Client: A tyrosine on one helix stands out at the binding site of this target, an HPt domain-containing protein from Echinicola. My binder is an antibody Fv.

The target sequence is: MYELINKDVIFQFLGDDPELIRPMLEMVMNNNLTELDELDSLFDEGNYEEVRIKVHKAKSAMGYVGASSTKKMLQEIEKDVPNIYPQNITALKADIEIIKREISDFLGTLS

The starting design is: VH: QVQLVQSGAEVKKPGASVKVSCKAFGYTFTSHEIHWVRQAPGQGLEWVGWINPNSGETNYAQKFQGRVTMTRDTSISTAYMELSRLRSDDTAVYYCARLKNRVRTGTIWGQGTMVTVSS VL: DIQMTQSPSSVSASVGDRVTIACRASESFGLFLNWYQQRPGKAPQLLIYAASRLQSGVPSRFSGSGSGTDFTLTINSLQPEDFATYYCQQNFDEPATFGGGTKLEIK

A model of the two together, with the target as the first chain:
């Protein structure tokens, strides 16, 4: 059904009330995932602590949408931003674009 | 009706271990996480950890790593928390709580188990 | 870990008063905030989940608001049974963490 997210995990963690699920997933899309668009500039400035903070929050959000492979990638980046971020950022960006699309599609099924 | 019933009060000496039980009634035991929370006399609430009764997976607060073990027996719908190398500042009421999900936590609480650690 | 700071630590009020309790988080976590009531000698009981949703059976004089890092529990028209200790809790990031509590005492 979905490549990266898992709707059974979404229901497990967030419950079955669309009025709660929708704003929480919109927060993930509009805030947690959007902040990841800023990671390259933060990394290039040497601001590794801000990279780590944003990655940490995104990691938690990925758990709630069932994106376990993306969560694992974020866990590794969080451990050693200077060394692991450059190795993974291309794959992470690809994942984020898929996850945004899949969350949007999932939200469309809730109406 | 849904409830969690805990084992009775314990008095222990420093260095001993205690094992508190939490028996579930009125729902499918394996379908919900069980969290353990403690409260020292006159103090606030402190999260100890959780167990997934279906998988047996656990997660402990760092403060308790190496001293706490959470287990369950699905055949009798019972979760357990064992705390070892007890010291006087482990004196507390220990609660088990069932979560409906991560948004709506602590919906059902056990009655609490007083553990007193004294010489 | 996400630090949860409650204020005030205690409040003295009369039946019929309006009381507001604040909870501030060290990091944003959306709406994954619960409020608990604990009467002396009893287990905590869930009052509010998802920052503003009342648990079943909770009187409408209780309300919750806030998002991000700043949350508020409000009790309109205090009743005798409302004198208890109140805790906020985040459950977005592990470990789950509680505020230090606010003891509401009769004046």
């Amino acid at each position: 059904m979905y490549e990266l997210i898992n709707k059974d995990v979404i229901f497990q963690f967030l419950g079955d009330d669309p009025e709660l699920i929708r704003p929480m997933l919109e927060m993930v899309m509009n805030n947690n995932l959007t902040e990841l668009d800023e990671l390259d500039s933060l990394f290039d400035e040497g601001n590794y602590e801000e990279v780590r903070i944003k990655v940490h929050k995104a990691k938690s959000a990925m758990g709630y949408v069932g994106a376990s492979s993306t969560k694992k990638m974020l866990q590794e980046i969080e451990k050693d931003v200077p060394n692991i971020y450059p190795q993974n950022i291309t794959a992470l960006k690809a994942d984020i674009e898929i996850i945004k699309r899949e969350i949007s599609d999932f939200l469309g099924t809730l109406s | 009706q849904v409830q969690l019933v805990q084992s009775g009060a314990e008095v222990k000496k420093p260095g001993a271990s205690v094992k508190v039980s939490c028996k579930a009634f009125g729902y499918t035991f394996t379908s919900h996480e069980i969290h353990w929370v403690r409260q020292a006399p006159g103090q606030g609430l402190e999260w100890v950890g959780w167990i997934n009764p279906n998988s047996g997976e656990t997660n402990y607060a760092q403060k308790f790593q190496g001293r706490v073990t959470m287990t369950r027996d699905t055949s009798i719908s019972t979760a357990y928390m064992e705390l070892s190398r007890l010291r006087s500042d482990d004196t507390a009421v220990y609660y088990c709580a069932r979560l409906k999900n991560r948004v709506r936590t602590g919906t059902i609480w056990g009655q609490g188990t007083m553990v007193t650690v004294s010489s | 870990d996400i630090q949860m700071t409650q204020s005030p630590s205690s409040v003295s009020a009369s039946v019929g008063d309006r009381v507001t309790i604040a909870c501030r988080a060290s990091e944003s976590f959306g709406l994954f905030l619960n409020w608990y009531q604990q009467r002396p000698g009893k287990a905590p009981q869930l009052l509010i989940y998802a920052a503003s949703r009342l648990q079943s059976g909770v009187p409408s004089r209780f309300s919750g608001s806030g998002s991000g890092t700043d949350f508020t529990l409000t009790i309109n028209s205090l009743q005798p049974e409302d004198f208890a200790t109140y805790y906020c809790q985040q459950n977005f990031d592990e470990p789950a963490t509680f505020g230090g509590g606010t003891k509401l005492e009769i004046k």

Consultant: Every structure and effect on binding here is computed by a prediction model, not measured. H: and L: mark the binder's heavy and light chains, and residues without a prefix belong to the target. Numbering runs sequentially along each chain.

Client: L:Phe32, in CDR-L1, rests against Leu14 and Met24. Is L:F32E predicted to make the antibody a weaker binder?

Consultant: Yes, it is predicted to be far weaker. No reliable bound arrangement emerges, probably because a carboxylate is costly to bury against two nonpolar side chains. The start remains the working design.

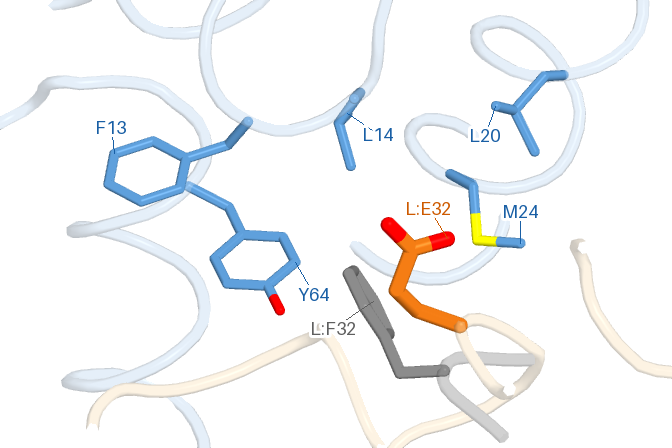
L:F32E is shown near Leu14, Leu20 and Met24, with the old side chain gray, the new one orange and target residues blue. In every panel, a dashed line is a polar contact in that particular model; the description keeps to bonds found in a majority of the models.

Client: H:Val103, in CDR-H3, touches Leu14, Leu20 and Met24. L:Phe92, in CDR-L3, lies against Tyr64 and hydrogen-bonds to it through its backbone. Is H:V103L with L:F92S a predicted gain-of-affinity pair?

Consultant: No, predicted affinity falls sharply, and the binder cannot be placed with confidence. Serine gives up a large nonpolar surface, which is a plausible cause, but this variant cannot separate the two mutations.

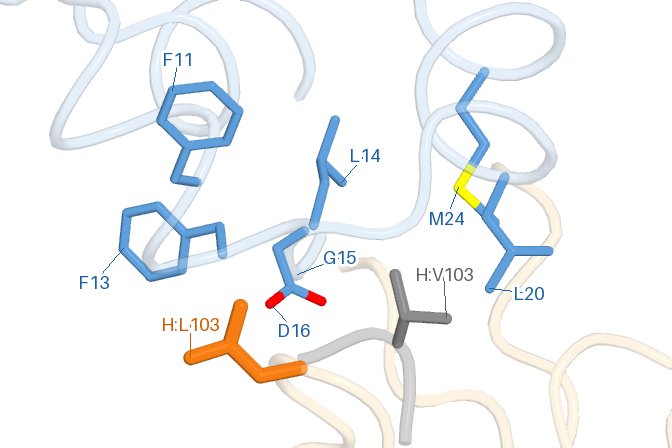
H:V103L is overlaid on the earlier design's pose, near Leu14, Leu20 and Met24.

Client: H:Asn101, in CDR-H3, only grazes the stretch from Gln12 to Gly15. How does H:N101Q, together with L:F92D at the Tyr64 contact, alter the interaction?

Consultant: The modelled interaction is greatly diminished, leaving no trustworthy contacts to read. A charge in place of the phenyl ring may be the trouble, though either mutation could contribute. The working design stays as it is.

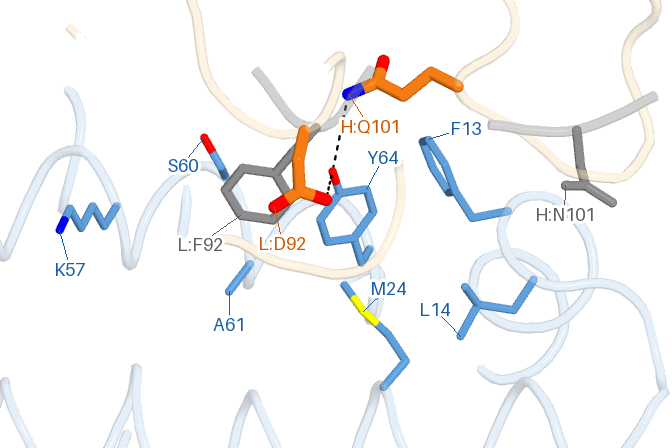
L:F92D and H:N101Q appear with Phe13, Leu14, Met24 and Tyr64.

Client: L:Leu31, in CDR-L1, just brushes Met24. Would the L:L31I variant be predicted to bind less well than the working design?

Consultant: No, better binding is predicted, and it becomes the working design. The isoleucine lightly touches Leu20 and Pro23, while H:Asn101 now settles against Leu14. With so little direct contact, the benefit may come from a small change in how the loops sit.

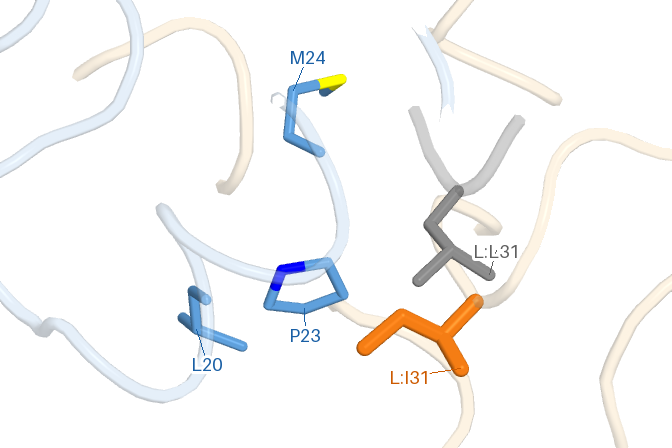
L:L31I is drawn beside Leu20, Pro23 and Met24.

Client: H:Glu57, in CDR-H2, forms a salt bridge with Lys71. L:Phe92 now sits among Met24, Met27, Val28 and Asn32, keeping its backbone bond to Tyr64. What is the effect of H:E57W with L:F92M?

Consultant: Negative, and strongly so in the prediction, with no dependable complex. The pair removes both a charge partner for Lys71 and an aromatic ring, and either loss could be responsible.

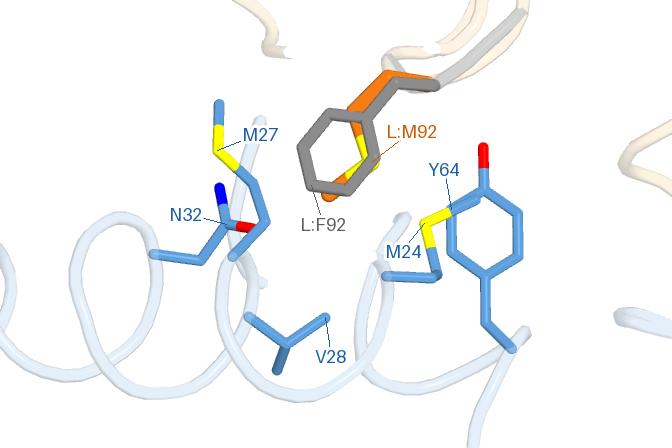
L:F92M is shown with Met24, Met27, Val28, Asn32 and Tyr64.

Client: Does L:F92Q, replacing that same ring with nothing else changed, weaken predicted binding?

Consultant: Yes, binding is expected to be much weaker, and the binder's placement becomes uncertain. Here the loss belongs to this position alone. A flexible polar amide is probably a poor match for the methionines and valine around it.

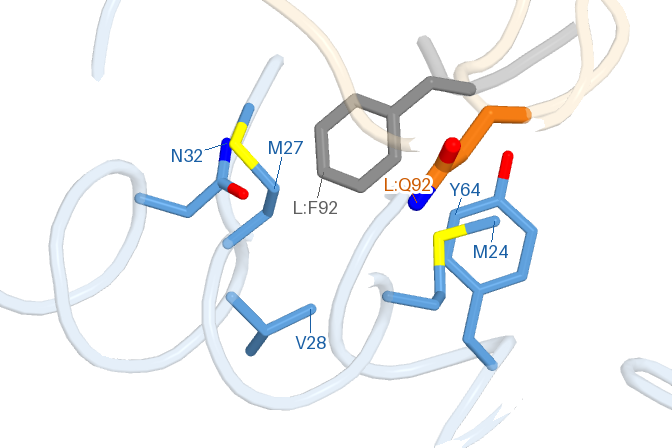
L:F92Q is laid onto the earlier design's pose, with Met24, Met27, Val28 and Tyr64.

Client: In the working design, H:Val103 contacts Leu14 and Leu20. Is H:V103M modelled as a gain-of-affinity mutation?

Consultant: No, predicted affinity is about the same, so valine stays. Methionine only skims Phe13, Leu14 and Met24. Its flexible nonpolar chain seems to be accommodated without adding useful packing.

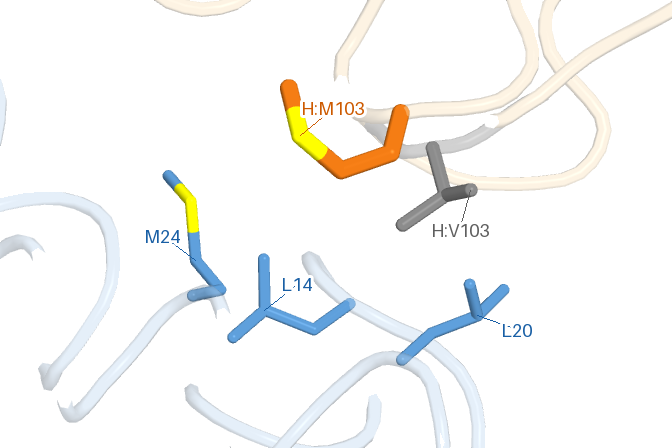
H:V103M appears beside Leu14, Leu20 and Met24.

Client: Tell me how L:F92L alters the interaction, given the ring's contacts with Met24, Met27, Val28 and Asn32.

Consultant: The computed interaction is diminished. Leucine keeps the backbone bond and touches Met24, Met27 and Tyr64, but not Val28 or Asn32. H:Asn101 also loses Leu14, and L:Phe32 loses a contact with Pro23. Being nonpolar appears insufficient here, and the ring's reach and flat shape probably matter too.

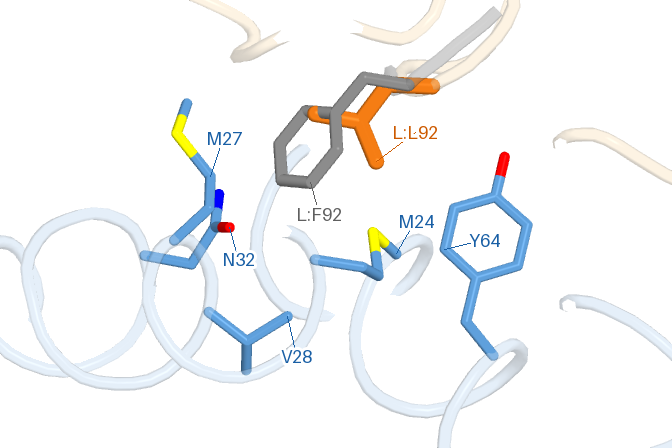
L:F92L is drawn among Met24, Met27, Val28, Asn32 and Tyr64.

Client: H:Arg102, in CDR-H3, leans on Phe13 and Tyr64, with a backbone-to-backbone hydrogen bond to the first and a hydrogen bond to the second. Would the H:R102L variant be expected to bind less well?

Consultant: No, better binding is expected, and the mutation is carried forward. Leucine nestles against Leu14 and Tyr64. Both hydrogen bonds go, as do the H:Glu57 salt bridge and the contacts of H:Asn101 with Leu14 and L:Phe92 with Met24. The contacts alone do not explain the gain, but leucine may be easier to bury in this nonpolar patch than a charged arginine.

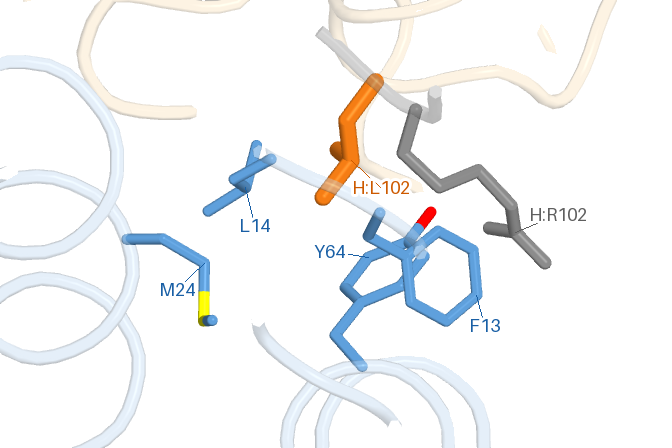
H:R102L is shown with Phe13, Leu14, Met24 and Tyr64.

Client: L:Phe29, in CDR-L1, scarcely reaches Met27. What does L:F29I do to binding?

Consultant: The effect is negative, by a large predicted margin. Isoleucine touches Met27 just as faintly. L:Phe92 regains Met24, but L:Glu94 loses its hydrogen bond to Ser60. These changes seem small for such a drop, so the phenylalanine may be supporting the loop's shape.

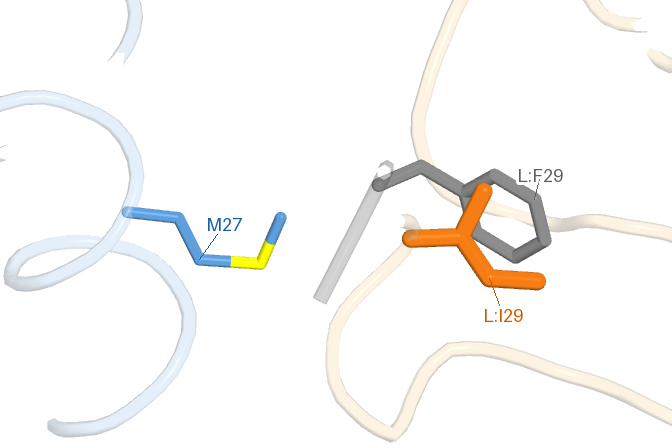
L:F29I appears next to Met27.

Client: Its neighbor L:Gly30 also makes only glancing contact with Met27. Is L:G30V expected to make a weaker binder?

Consultant: Yes, weaker in the prediction. Valine does press against Met27, L:Phe32 gains Leu14, and L:Asp93 bonds to Ser60 in place of L:Glu94. However, L:Ile31 loses its packing against Pro23. A branched residue may strain a loop conformation that glycine adopts easily, outweighing the added contact.

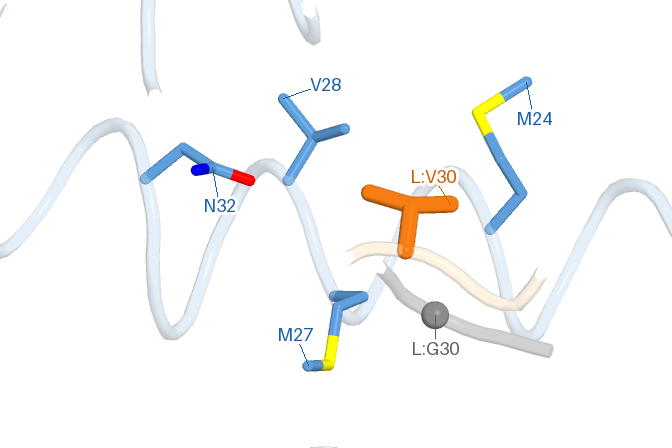
L:G30V is shown near Met24, Met27 and Val28, with the old binder laid onto the new pose.

Client: H:Val103 now rests on Leu14 alone. Does H:V103W bring a gain in computed affinity?

Consultant: No, it greatly reduces predicted affinity. Tryptophan reaches Leu14 and Leu20, but H:Leu102 comes off Tyr64, and the Ser60 bond again passes from L:Glu94 to L:Asp93. The bulky, rigid indole probably disturbs the fit of the surrounding loop.

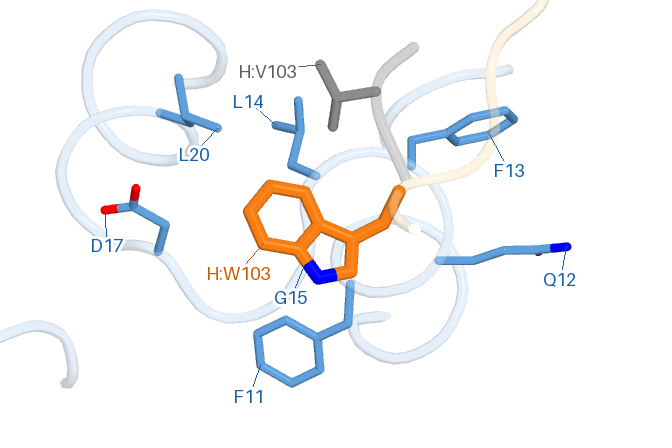
H:V103W is shown near Phe13, Leu14 and Leu20, with the old binder overlaid on the new pose.

Client: Take H:V103F at that Leu14 contact, along with L:F32I, where the ring lies against Pro23 and Met24. How does the interaction change?

Consultant: It is predicted to diminish, and the binder shifts on the target. H:Phe103 touches Leu14, Leu20 and Met24, while L:Ile32 keeps only Met24, which L:Ile31 and L:Phe92 now also reach. H:Leu102 trades its Leu14 contact for a backbone bond with Phe13, and L:Glu94 loses Ser60. Moving bulk between the chains may seat the binder less well, but neither mutation can be singled out.

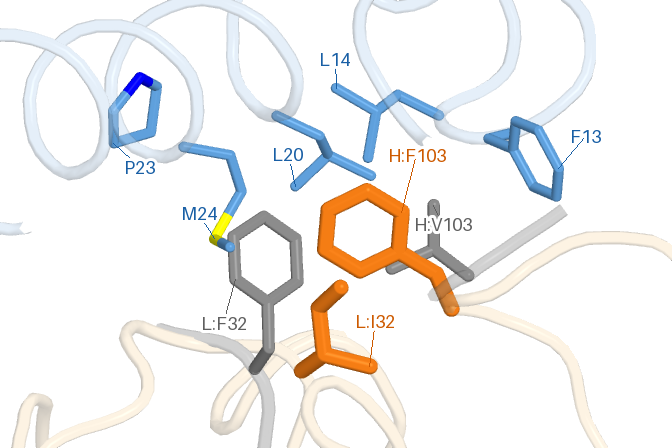
H:V103F and L:F32I are drawn with Leu14, Leu20, Pro23 and Met24.

Client: H:Leu102 sits against Leu14 and Tyr64. Would poorer binding be expected from H:L102Y than from the working design?

Consultant: Yes, weaker binding is predicted, so leucine stays. Tyrosine contacts Phe13 instead of those two residues. L:Phe92 picks up Met24, and L:Glu94 lets go of Ser60. A compact aliphatic side chain seems to fit this spot better than a long ring with a polar tip.

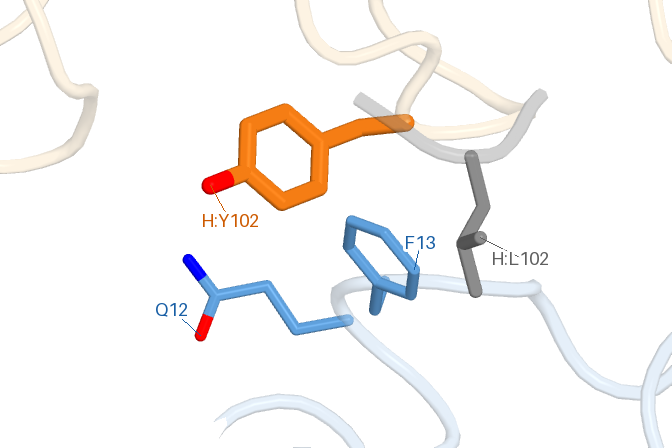
H:L102Y appears with Gln12 and Phe13, with the old binder superimposed on the new pose.

Client: H:Asn101 now has no steady contact with the target. What is the effect of H:N101Q by itself?

Consultant: Positive, as predicted binding improves, and it joins the working design. Glutamine merely brushes Phe13, so the contacts explain little, although its extra carbon may help the amide reach the surface. This points toward L:F92D as the problem in the earlier pair, with the caution that the background has since changed.

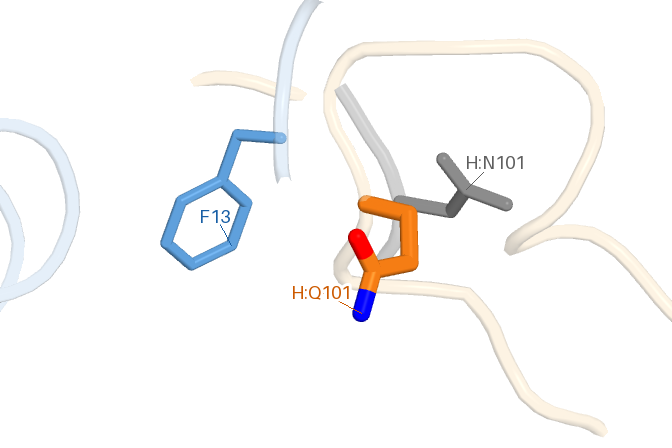
H:N101Q is shown beside Phe13.

Client: L:Ser28, in CDR-L1, grazes Met27. L:Phe92 lies against Met27 and Tyr64, with its backbone bond to the latter. Is L:S28L with L:F92Y expected to make a weaker binder?

Consultant: No, a stronger one is predicted, and both mutations are kept. L:Tyr92 retains the ring's contacts and adds a hydrogen bond to Asn32. L:Leu28 still hardly touches Met27, and L:Phe32 loses Pro23. The new hydroxyl is a plausible contributor, but neither mutation is seen alone, so the credit belongs to the pair.

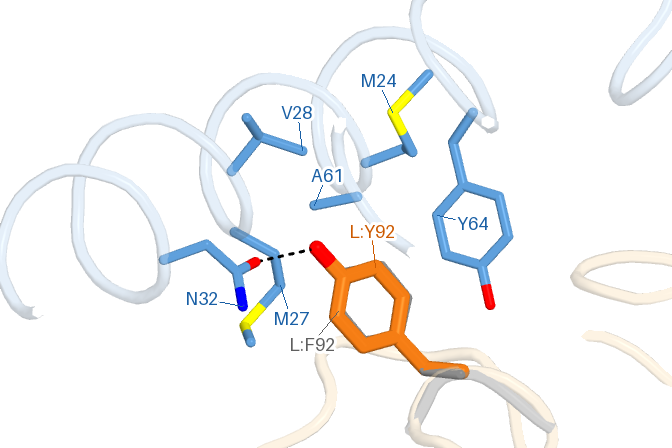
L:F92Y is drawn with Met27, Val28, Asn32 and Tyr64.

Client: Which design is best overall?

Consultant: The one combining H:N101Q, H:R102L, L:S28L, L:L31I and L:F92Y. Its predicted binding is far better than that of the start, and its interface is modelled with confidence.

Its sequence is: VH: QVQLVQSGAEVKKPGASVKVSCKAFGYTFTSHEIHWVRQAPGQGLEWVGWINPNSGETNYAQKFQGRVTMTRDTSISTAYMELSRLRSDDTAVYYCARLKQLVRTGTIWGQGTMVTVSS VL: DIQMTQSPSSVSASVGDRVTIACRASELFGIFLNWYQQRPGKAPQLLIYAASRLQSGVPSRFSGSGSGTDFTLTINSLQPEDFATYYCQQNYDEPATFGGGTKLEIK

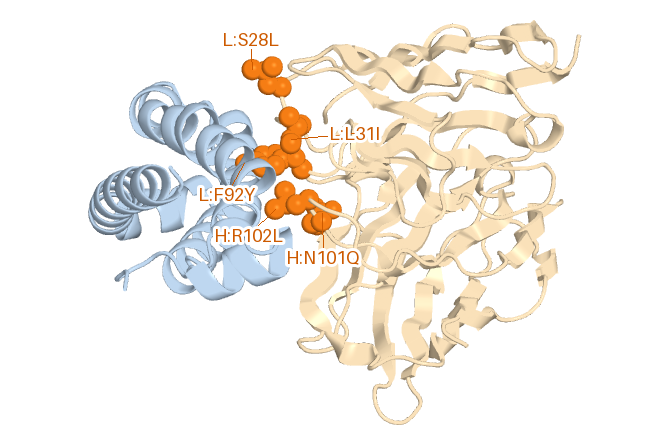
The whole final complex has the target in pale blue, the binder in pale orange and the side chains that differ from the start as orange spheres.

Client: What does this target want from a binder?

Consultant: The predictions favor close packing around Tyr64 and across the nonpolar helical surface beside it. L:Tyr92 covers Met27 and Tyr64 while hydrogen-bonding to Asn32 and Tyr64, and an aromatic ring does best there. H:Leu102 supplies a medium-sized aliphatic side chain against Phe13, Leu14 and Tyr64. In the final complex, the amide-bearing H:Gln101 also touches and hydrogen-bonds to Tyr64. L:Ile31 covers Pro23, and the ring of L:Phe32 covers Met24.

Polar contacts surround this core. Salt bridges join H:Glu57 to Lys71, L:Glu27 to Lys57 and L:Arg53 to Asp17. Hydrogen bonds link H:Glu57 to Gln75, H:Lys100 to the Gln12 backbone, and L:Glu94 to His56 and Ser60. No variant isolates their individual worth.

The predictions argue against a negative charge at L:Phe32, nonaromatic replacements for L:Tyr92, tyrosine at H:Leu102 and large rings at H:Val103, where valine or methionine serves. They also favor keeping L:Phe29 and L:Gly30, even though both make little contact with the target.